Binder design against a bacterial thioesterase

The target is a bacterial thioesterase.

Target sequence: MRSLQLSSYNTYTFLKLPSAWWSGVRVTKIDDLQSEVSVRYRWVNQNPFGSIFWAVQGMAAELSTAVFLMSTIKKSKKSVSMLVLKNSAVFKKKAKGLVKFNCSQGHAAIIAVERAISSGEPVSVSLKSVGVDSSGETVSEFEFEWSLKNKQI

Starting minibinder sequence: MTDEEEVFLLAGQAANRLENAEDNGGDPDEIRRLRRALAEVNILVARYKGGDPEAIKQAIAVLRKVLQ

Predicted complex (target, then binder):
Amino acid sequence: MRSLQLSSYNTYTFLKLPSAWWSGVRVTKIDDLQSEVSVRYRWVNQNPFGSIFWAVQGMAAELSTAVFLMSTIKKSKKSVSMLVLKNSAVFKKKAKGLVKFNCSQGHAAIIAVERAISSGEPVSVSLKSVGVDSSGETVSEFEFEWSLKNKQI
Amino acid sequence: MTDEEEVFLLAGQAANRLENAEDNGGDPDEIRRLRRALAEVNILVARYKGGDPEAIKQAIAVLRKVLQ
């Protein structure tokens, strides 16, 4: 994976998603199959019980799914909108230290974008993200249902 | 290169420098200057998108100064 590509995603986050960037959300890996987005426990992003606030975990998890859609749409040179229709989460452990959110569904995201481009109708795809702490334990699991629509048809 | 492209390039450089300094226990004064500059850039970019064409030039100047 190219470091210039990572820098571009994180610069985009700084300029377009400042809430995520200032919360410490960073893209740390992306290829055609897998993504990794990290976030660290900080005073500014905690909940009252000493865990990363669920919405901050959600920002990192969502971005780990969104990067595939954004990358594929950019490569297509088509105007395709992205909208989260639903999300759900299971929280298994307090999220402390450095947490990494991984999505391994890059191919499903690519297929969904391609179908949205060709269809003219909204296409839905569900993408999952798993947050793991530095001990290797799962802290949370997220699922996002994305709606994609080609704005050129 | 457009002003928007220059802000993207320079903001990326400043953000990378800040993260490197934070990860490696860098100079606290440099960390503060970089954070202040990046926060100001977010405000200036918002003003630019709100119709102030000079704000993006100010954002470039802030970034150039903190990067030397």

None of these binders has been made or assayed, so all structures and effects on binding are predictions.

Variant 1. The starting design is the first template, and it receives valine in place of Gly12 and tyrosine in place of Arg35. Gly12, in the binder's first helix, grazes the target's Thr11, while Arg35, in the second helix, lies near the like-charged target Arg42. The result is a large predicted loss. No reliable bound pose emerges, so neither mutation can be singled out.

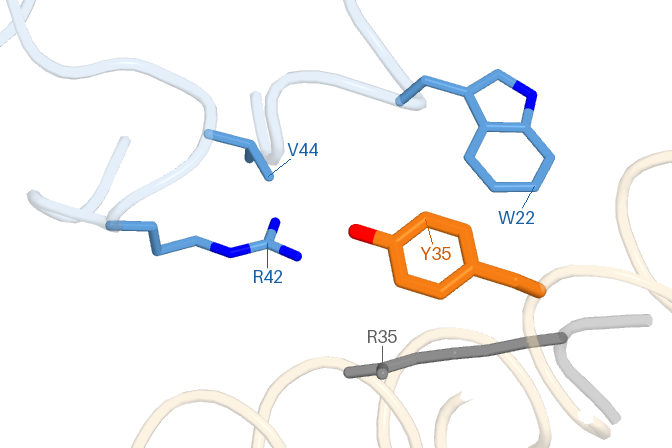
Tyrosine in place of Arg35 with target Trp22, Arg42 and Val44, showing the old side chain in gray, the new one in orange and target residues in blue. Here and below, any dashes link polar atoms that lie close in one sampled model; a bond that most other predictions lack is treated as absent in the text.

Variant 2. Valine in place of Gly12 is now paired with valine in place of Ala14, a first-helix residue with no stable target contact. Predicted binding is much weaker. The model again cannot place the binder with confidence, leaving no contacts to explain the loss.

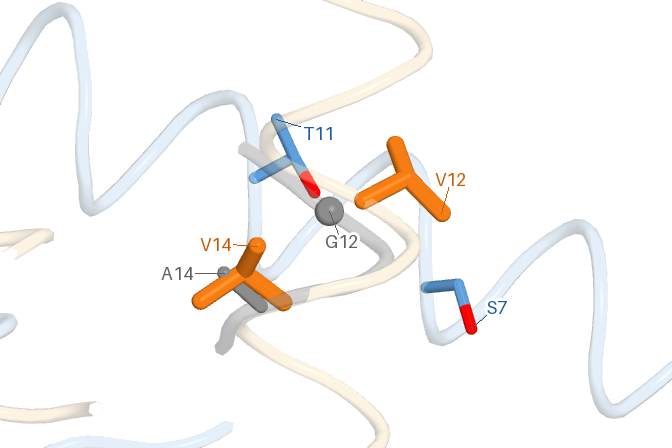
Valines in place of Gly12 and Ala14, with target Ser7 and Thr11.

Variant 3. The three mutations are combined: valine in place of Gly12 and of Ala14, and tyrosine in place of Arg35. Of the old residues, only Gly12 touches the target, lightly, at Thr11. This variant comes out far behind in the prediction and has no dependable pose. Removing the arginine's potential repulsion does not rescue the two valines.

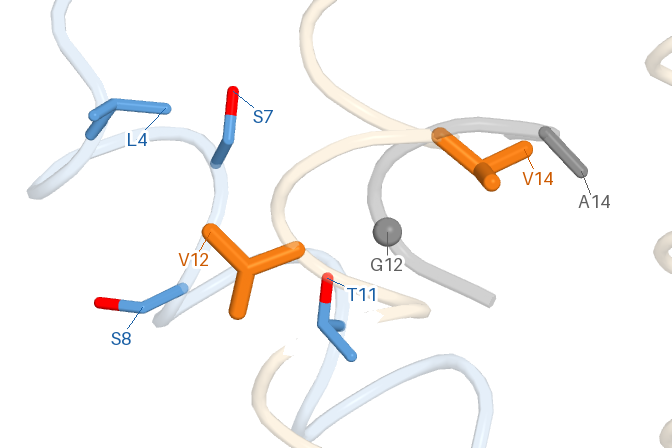
Valines in place of Gly12 and Ala14, with target Leu4, Ser7, Ser8 and Thr11.

Variant 4. The binder takes serine in place of Ala11 and phenylalanine in place of Leu38. Both old residues pack against the target's Phe14, and Leu38 also meets its Trp22. The pair is predicted to impair binding severely, and the pose becomes uncertain. Added polarity or a change of shape beside these target rings could be responsible.

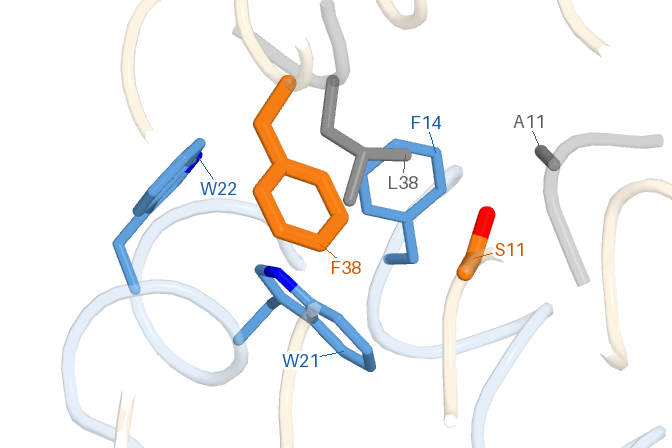
Phenylalanine in place of Leu38 and serine in place of Ala11, with target Phe14, Trp21 and Trp22.

Variant 5. This variant has isoleucine in place of Phe8 and glutamine in place of Asn16, both in the first helix. Phe8 lies against the target's Ser8, Thr11 and Leu15, and Asn16 brushes its Ser7. It is expected to be a much weaker binder. Ile8 retains only target Leu15, and Gln16 finds no lasting partner. The smaller, branched isoleucine probably cannot cover the surface that the flat ring spans, although the glutamine may share the blame.

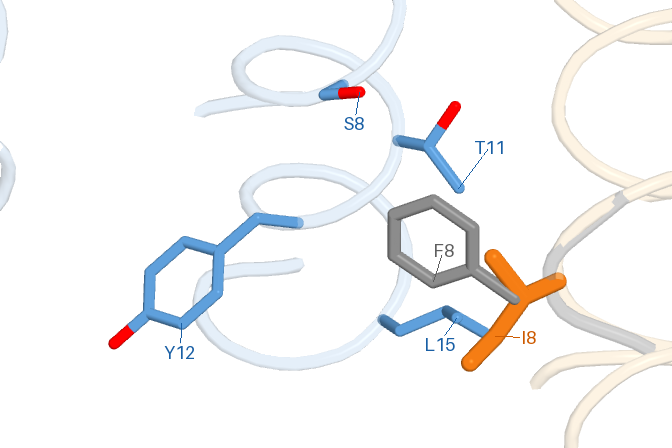
Isoleucine in place of Phe8, with target Ser8, Thr11, Tyr12 and Leu15.

Variant 6. Tyrosine in place of Phe8 comes with tryptophan in place of Leu38, altering the residues that cover target Ser8, Thr11 and Leu15 and target Phe14 and Trp22, respectively. The predicted loss is large, and no credible pose remains. Both substitutes are larger and carry a polar group, which these sites may not accommodate.

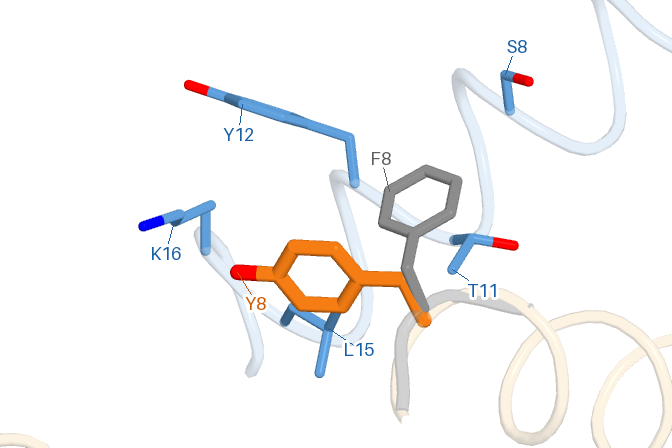
Tyrosine in place of Phe8, overlaid on the template's pose, with target Ser8, Thr11, Tyr12, Leu15 and Lys16.

Variant 7. Valines in place of Gly12 and Ala14 return, joined by isoleucine in place of Ala15. Gly12 and Ala15 only skim the target's Thr11 and Trp21, respectively. The variant comes out ahead in the prediction and becomes the template. Ile15 packs against target Asn10, Thr11, Phe14 and Trp21, and Val12 against target Ser8 and Thr11, while Val14 still has no stable contact. The binder's Asn16 gains a hydrogen bond to the backbone of target Arg2 and packing on target Leu4, and its Leu18 reaches target Trp21. Binder Ala11 loses its packing on target Phe14, and binder Glu19 its salt bridge to target Arg26. Only Ile15 separates this sequence from variant 2, so it accounts for the reversal, probably by filling a largely hydrophobic space that alanine leaves open.

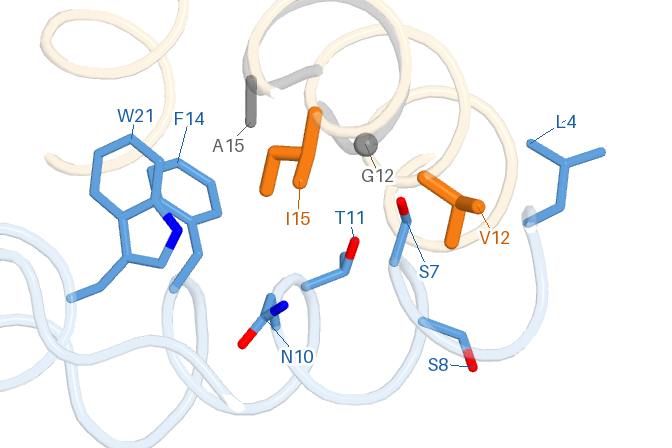
Isoleucine in place of Ala15 and valine in place of Gly12, with target Leu4, Ser7, Ser8, Asn10, Thr11, Phe14 and Trp21.

Variant 8. The new template receives threonine in place of Phe8 and phenylalanine in place of Leu38. Here Phe8 rests on the target's Ser8, Thr11 and Tyr12, and Leu38 on its Phe14 and Trp21. Predicted binding is far weaker, without a trustworthy pose. Losing the ring at position 8 and adding one at 38 may each disturb the packing.

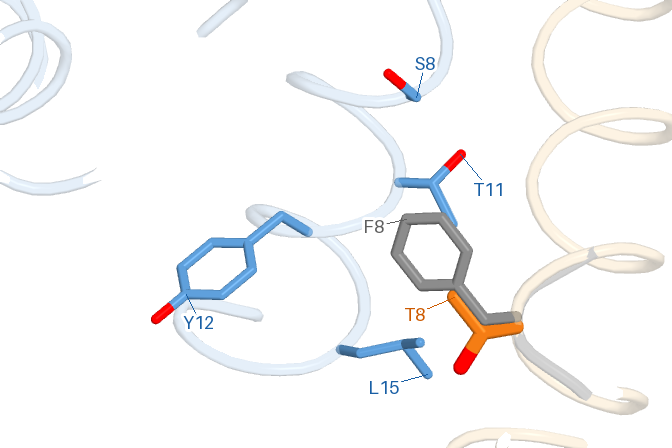
Threonine in place of Phe8, overlaid on the template's pose, with target Ser8, Thr11, Tyr12 and Leu15.

Variant 9. The mutations are methionine in place of Val12, glutamate in place of Asp23 and tyrosine in place of Leu38. Val12 contacts target Ser8 and Thr11, Asp23 forms a salt bridge with target Arg2, and Leu38 contacts target Phe14 and Trp21. Together they give a large predicted loss and an unresolved pose. The cause is unclear, though this is another loss with a ring at position 38.

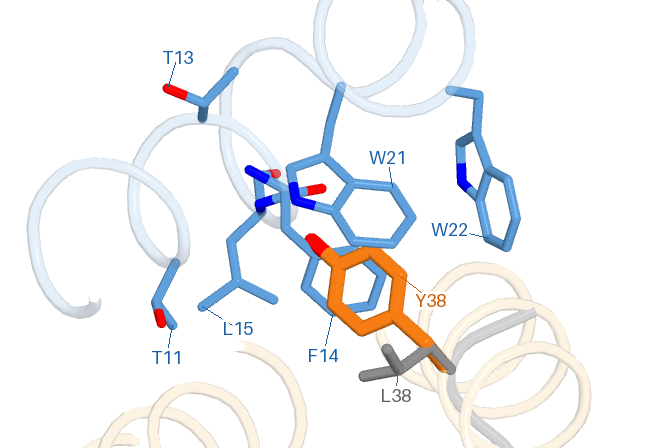
Tyrosine in place of Leu38, overlaid on the template's pose, with target Thr11, Thr13, Phe14, Leu15, Trp21 and Trp22.

Variant 10. The second helix takes isoleucine in place of Leu38 and tyrosine in place of Val41. Both old residues press on the target's Phe14, and Leu38 also on its Trp21. This variant falls far behind in the prediction, with no convincing pose. Isoleucine matches leucine in size, so either branching close to the backbone matters at position 38 or the tyrosine crowds the target ring.

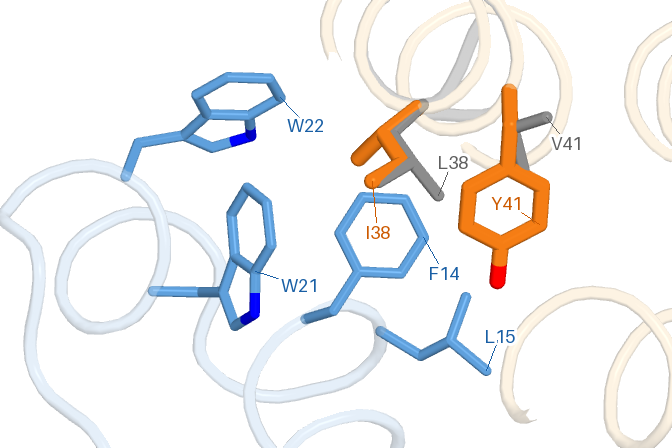
Isoleucine in place of Leu38 and tyrosine in place of Val41, overlaid on the template's pose, with target Phe14, Leu15, Trp21 and Trp22.

Variant 11. Proline in place of Arg35 accompanies leucine in place of Ala39. Arg35 sits near the target's Arg42, and Ala39 against its Trp22. The pair is predicted to improve binding and is carried into the template. Pro35 just reaches target Trp22, and Leu39 packs on it. Relief of charge repulsion and fuller coverage of the tryptophan are both plausible reasons, and this variant cannot separate them.

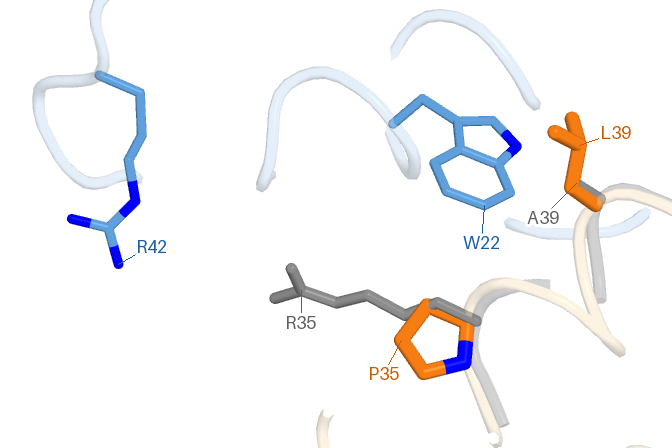
Proline in place of Arg35 and leucine in place of Ala39, with target Trp22 and Arg42.

Variant 12. This variant carries leucine in place of Phe8 and histidine in place of Asp23. In the template, Phe8 spans target Ser8, Thr11, Tyr12 and Leu15, and Asp23 packs and pairs charges with target Arg2. A much weaker binder is expected. Leu8 only grazes target Thr11 and Leu15, and His23 hardly meets target Arg2. Binder Val12 also loses target Ser8, and binder Glu19 its salt bridge to target Arg2, suggesting that the first helix loosens along its length.

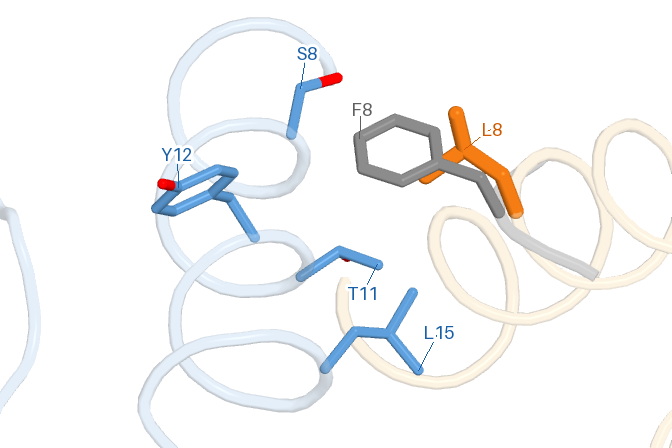
Leucine in place of Phe8, with target Ser8, Thr11, Tyr12 and Leu15.

Variant 13. Alanine in place of Leu39 reverses one earlier mutation, and glutamate in place of Lys49 flips a charge. Leu39 packs on the target's Trp22, and Lys49 lies near its Lys16. Predicted binding is much weaker, and the pose is no longer reliable. Glutamate would seem to suit a nearby lysine, so the loss may reflect a need for Leu39, but an unfavorable effect of Glu49 cannot be excluded.

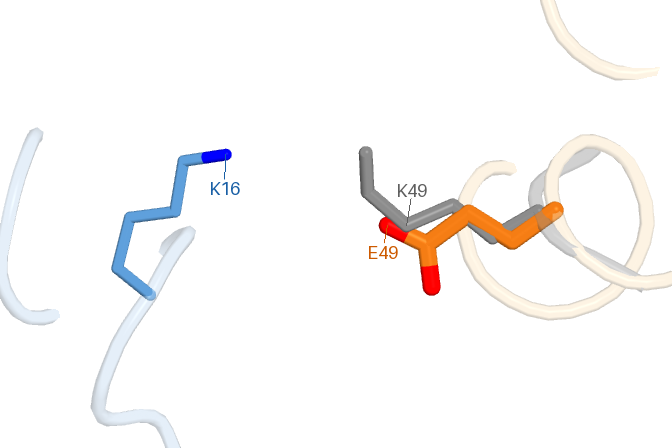
Glutamate in place of Lys49, overlaid on the template's pose, with target Lys16.

Variant 14. The first helix receives arginine in place of Ala11, which lightly touches target Thr11, and asparagine in place of Asp23, the salt-bridge partner of target Arg2. The outcome is a large predicted loss with no well-defined pose. A long, charged side chain may fit poorly at position 11, and neutral asparagine cannot supply the ion pair.

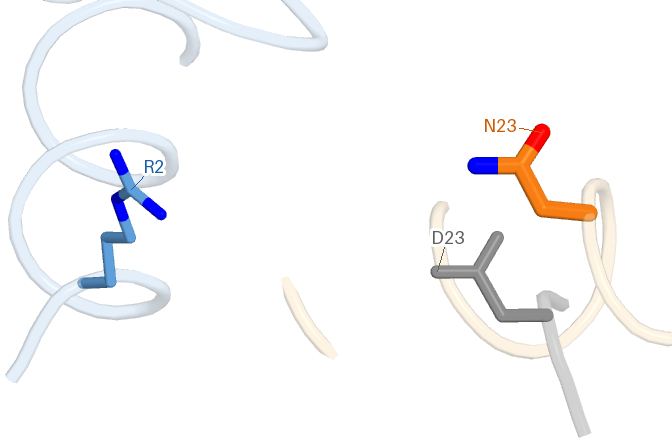
Asparagine in place of Asp23, with target Arg2.

Variant 15. Threonine in place of Val12 is combined with tyrosine in place of Pro35. Val12 packs against the target's Ser7, Ser8 and Thr11, while Pro35 scarcely reaches its Trp22. This brings a predicted gain, and both mutations join the template. Thr12 packs on target Leu4, Ser7 and Ser8 and hydrogen-bonds to target Thr11, while Tyr35 lies against target Trp21 and Trp22. Binder Asn16 adds a hydrogen bond to the backbone of target Ser3, and binder Asp23 loses its packing on target Arg2. Threonine keeps valine's shape and adds a hydroxyl, which likely suits this polar patch, while tyrosine offers the tryptophans a broad ring. Either may drive the gain. Tyr35 also appears in variants 1 and 3, so its value may depend on support such as Ile15.

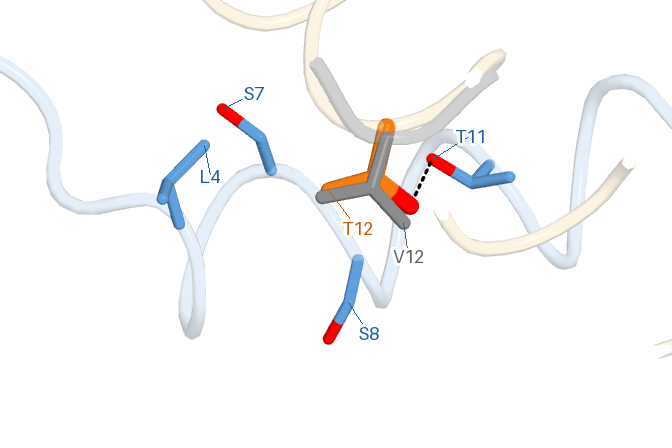
Threonine in place of Val12, with target Leu4, Ser7, Ser8 and Thr11.

Variant 16. The binder takes leucine in place of Gln13, glutamate in place of Asp23 and methionine in place of Leu39. The old residues, in order, brush target Leu4, form a salt bridge with target Arg2 and pack on target Trp22. Predicted binding is essentially unchanged, and the template stays. Leu13 packs on target Leu4 and Met39 keeps target Trp22, but Glu23 only grazes target Arg2. Binder Thr12 loses target Leu4, and binder Asn16 its bond to target Ser3. Gains and losses may cancel, and the salt bridge from position 23 appears dispensable in this combination.

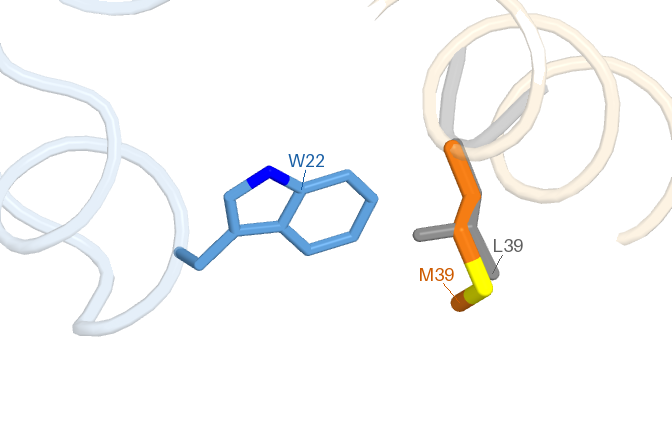
Methionine in place of Leu39, with target Trp22.

Variant 17. This variant has isoleucine in place of Phe8, isoleucine in place of Tyr35 and tyrosine in place of Lys49. Phe8 covers target Ser8, Thr11 and Tyr12, Tyr35 covers target Trp21 and Trp22, and Lys49 is close to target Lys16. It comes out far behind in the prediction. Ile8 makes only glancing contact with target Thr11 and Leu15, Ile35 keeps only target Trp22, and Tyr49 skims target Lys16. Binder Thr12 loses its packing on target Leu4, Ser7 and Ser8. Binder Ala11, Glu19 and Leu38 regain their starting contacts with target Phe14, Arg26 and Trp22, respectively, suggesting that without the two rings the binder slips toward its original pose.

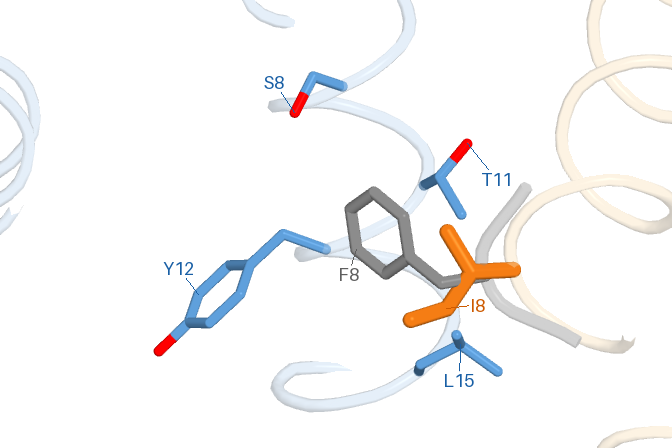
Isoleucine in place of Phe8, with target Ser8, Thr11, Tyr12 and Leu15.

The best design overall is variant 15, which differs from the start by Thr12, Val14, Ile15, Tyr35 and Leu39. Its predicted binding is far stronger than that of the starting design, and its interface is modelled with confidence.

Final sequence: MTDEEEVFLLATQVINRLENAEDNGGDPDEIRRLYRALLEVNILVARYKGGDPEAIKQAIAVLRKVLQ

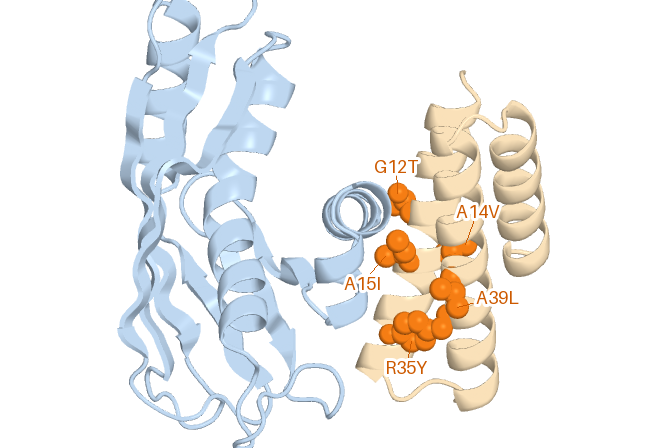
The final complex, with the target in pale blue, the binder in pale orange and the side chains that differ from the start as orange spheres.

The predictions favor close hydrophobic packing around the target's Phe14, Trp21 and Trp22. Ile15 has the clearest support of any binder mutation and covers target Asn10, Thr11 and Phe14. Binder Leu38 and Val41 also meet target Phe14, while Leu18, Tyr35, Leu38 and Leu39 enclose the tryptophans. Methionine appears tolerable at binder position 39. The binder's Asn42 adds hydrogen bonds to the backbone of target Phe14 and to target Trp22.

Toward the target's N-terminus, the predictions favor phenylalanine at binder position 8, lying across target Ser8, Thr11 and Tyr12, followed by polar side chains. Binder Thr12 hydrogen-bonds to target Thr11, and Asn16 to target Ser7 and the backbone of Arg2 and Ser3. Binder Glu19 bonds to target Ser7 and Asn10 and, like Asp23, forms a salt bridge with target Arg2, whose backbone also engages binder Asn20.

The predictions argue most consistently against replacing the binder's Phe8 or Leu38: every variant that does so suffers a large predicted loss, although each also carries another mutation. With less evidence, they disfavor polar or charged residues at binder position 11 and a bulky ring at 41. Binder Lys49 remains near target Lys16, and neither variant that removes this like-charge pairing is predicted to improve binding.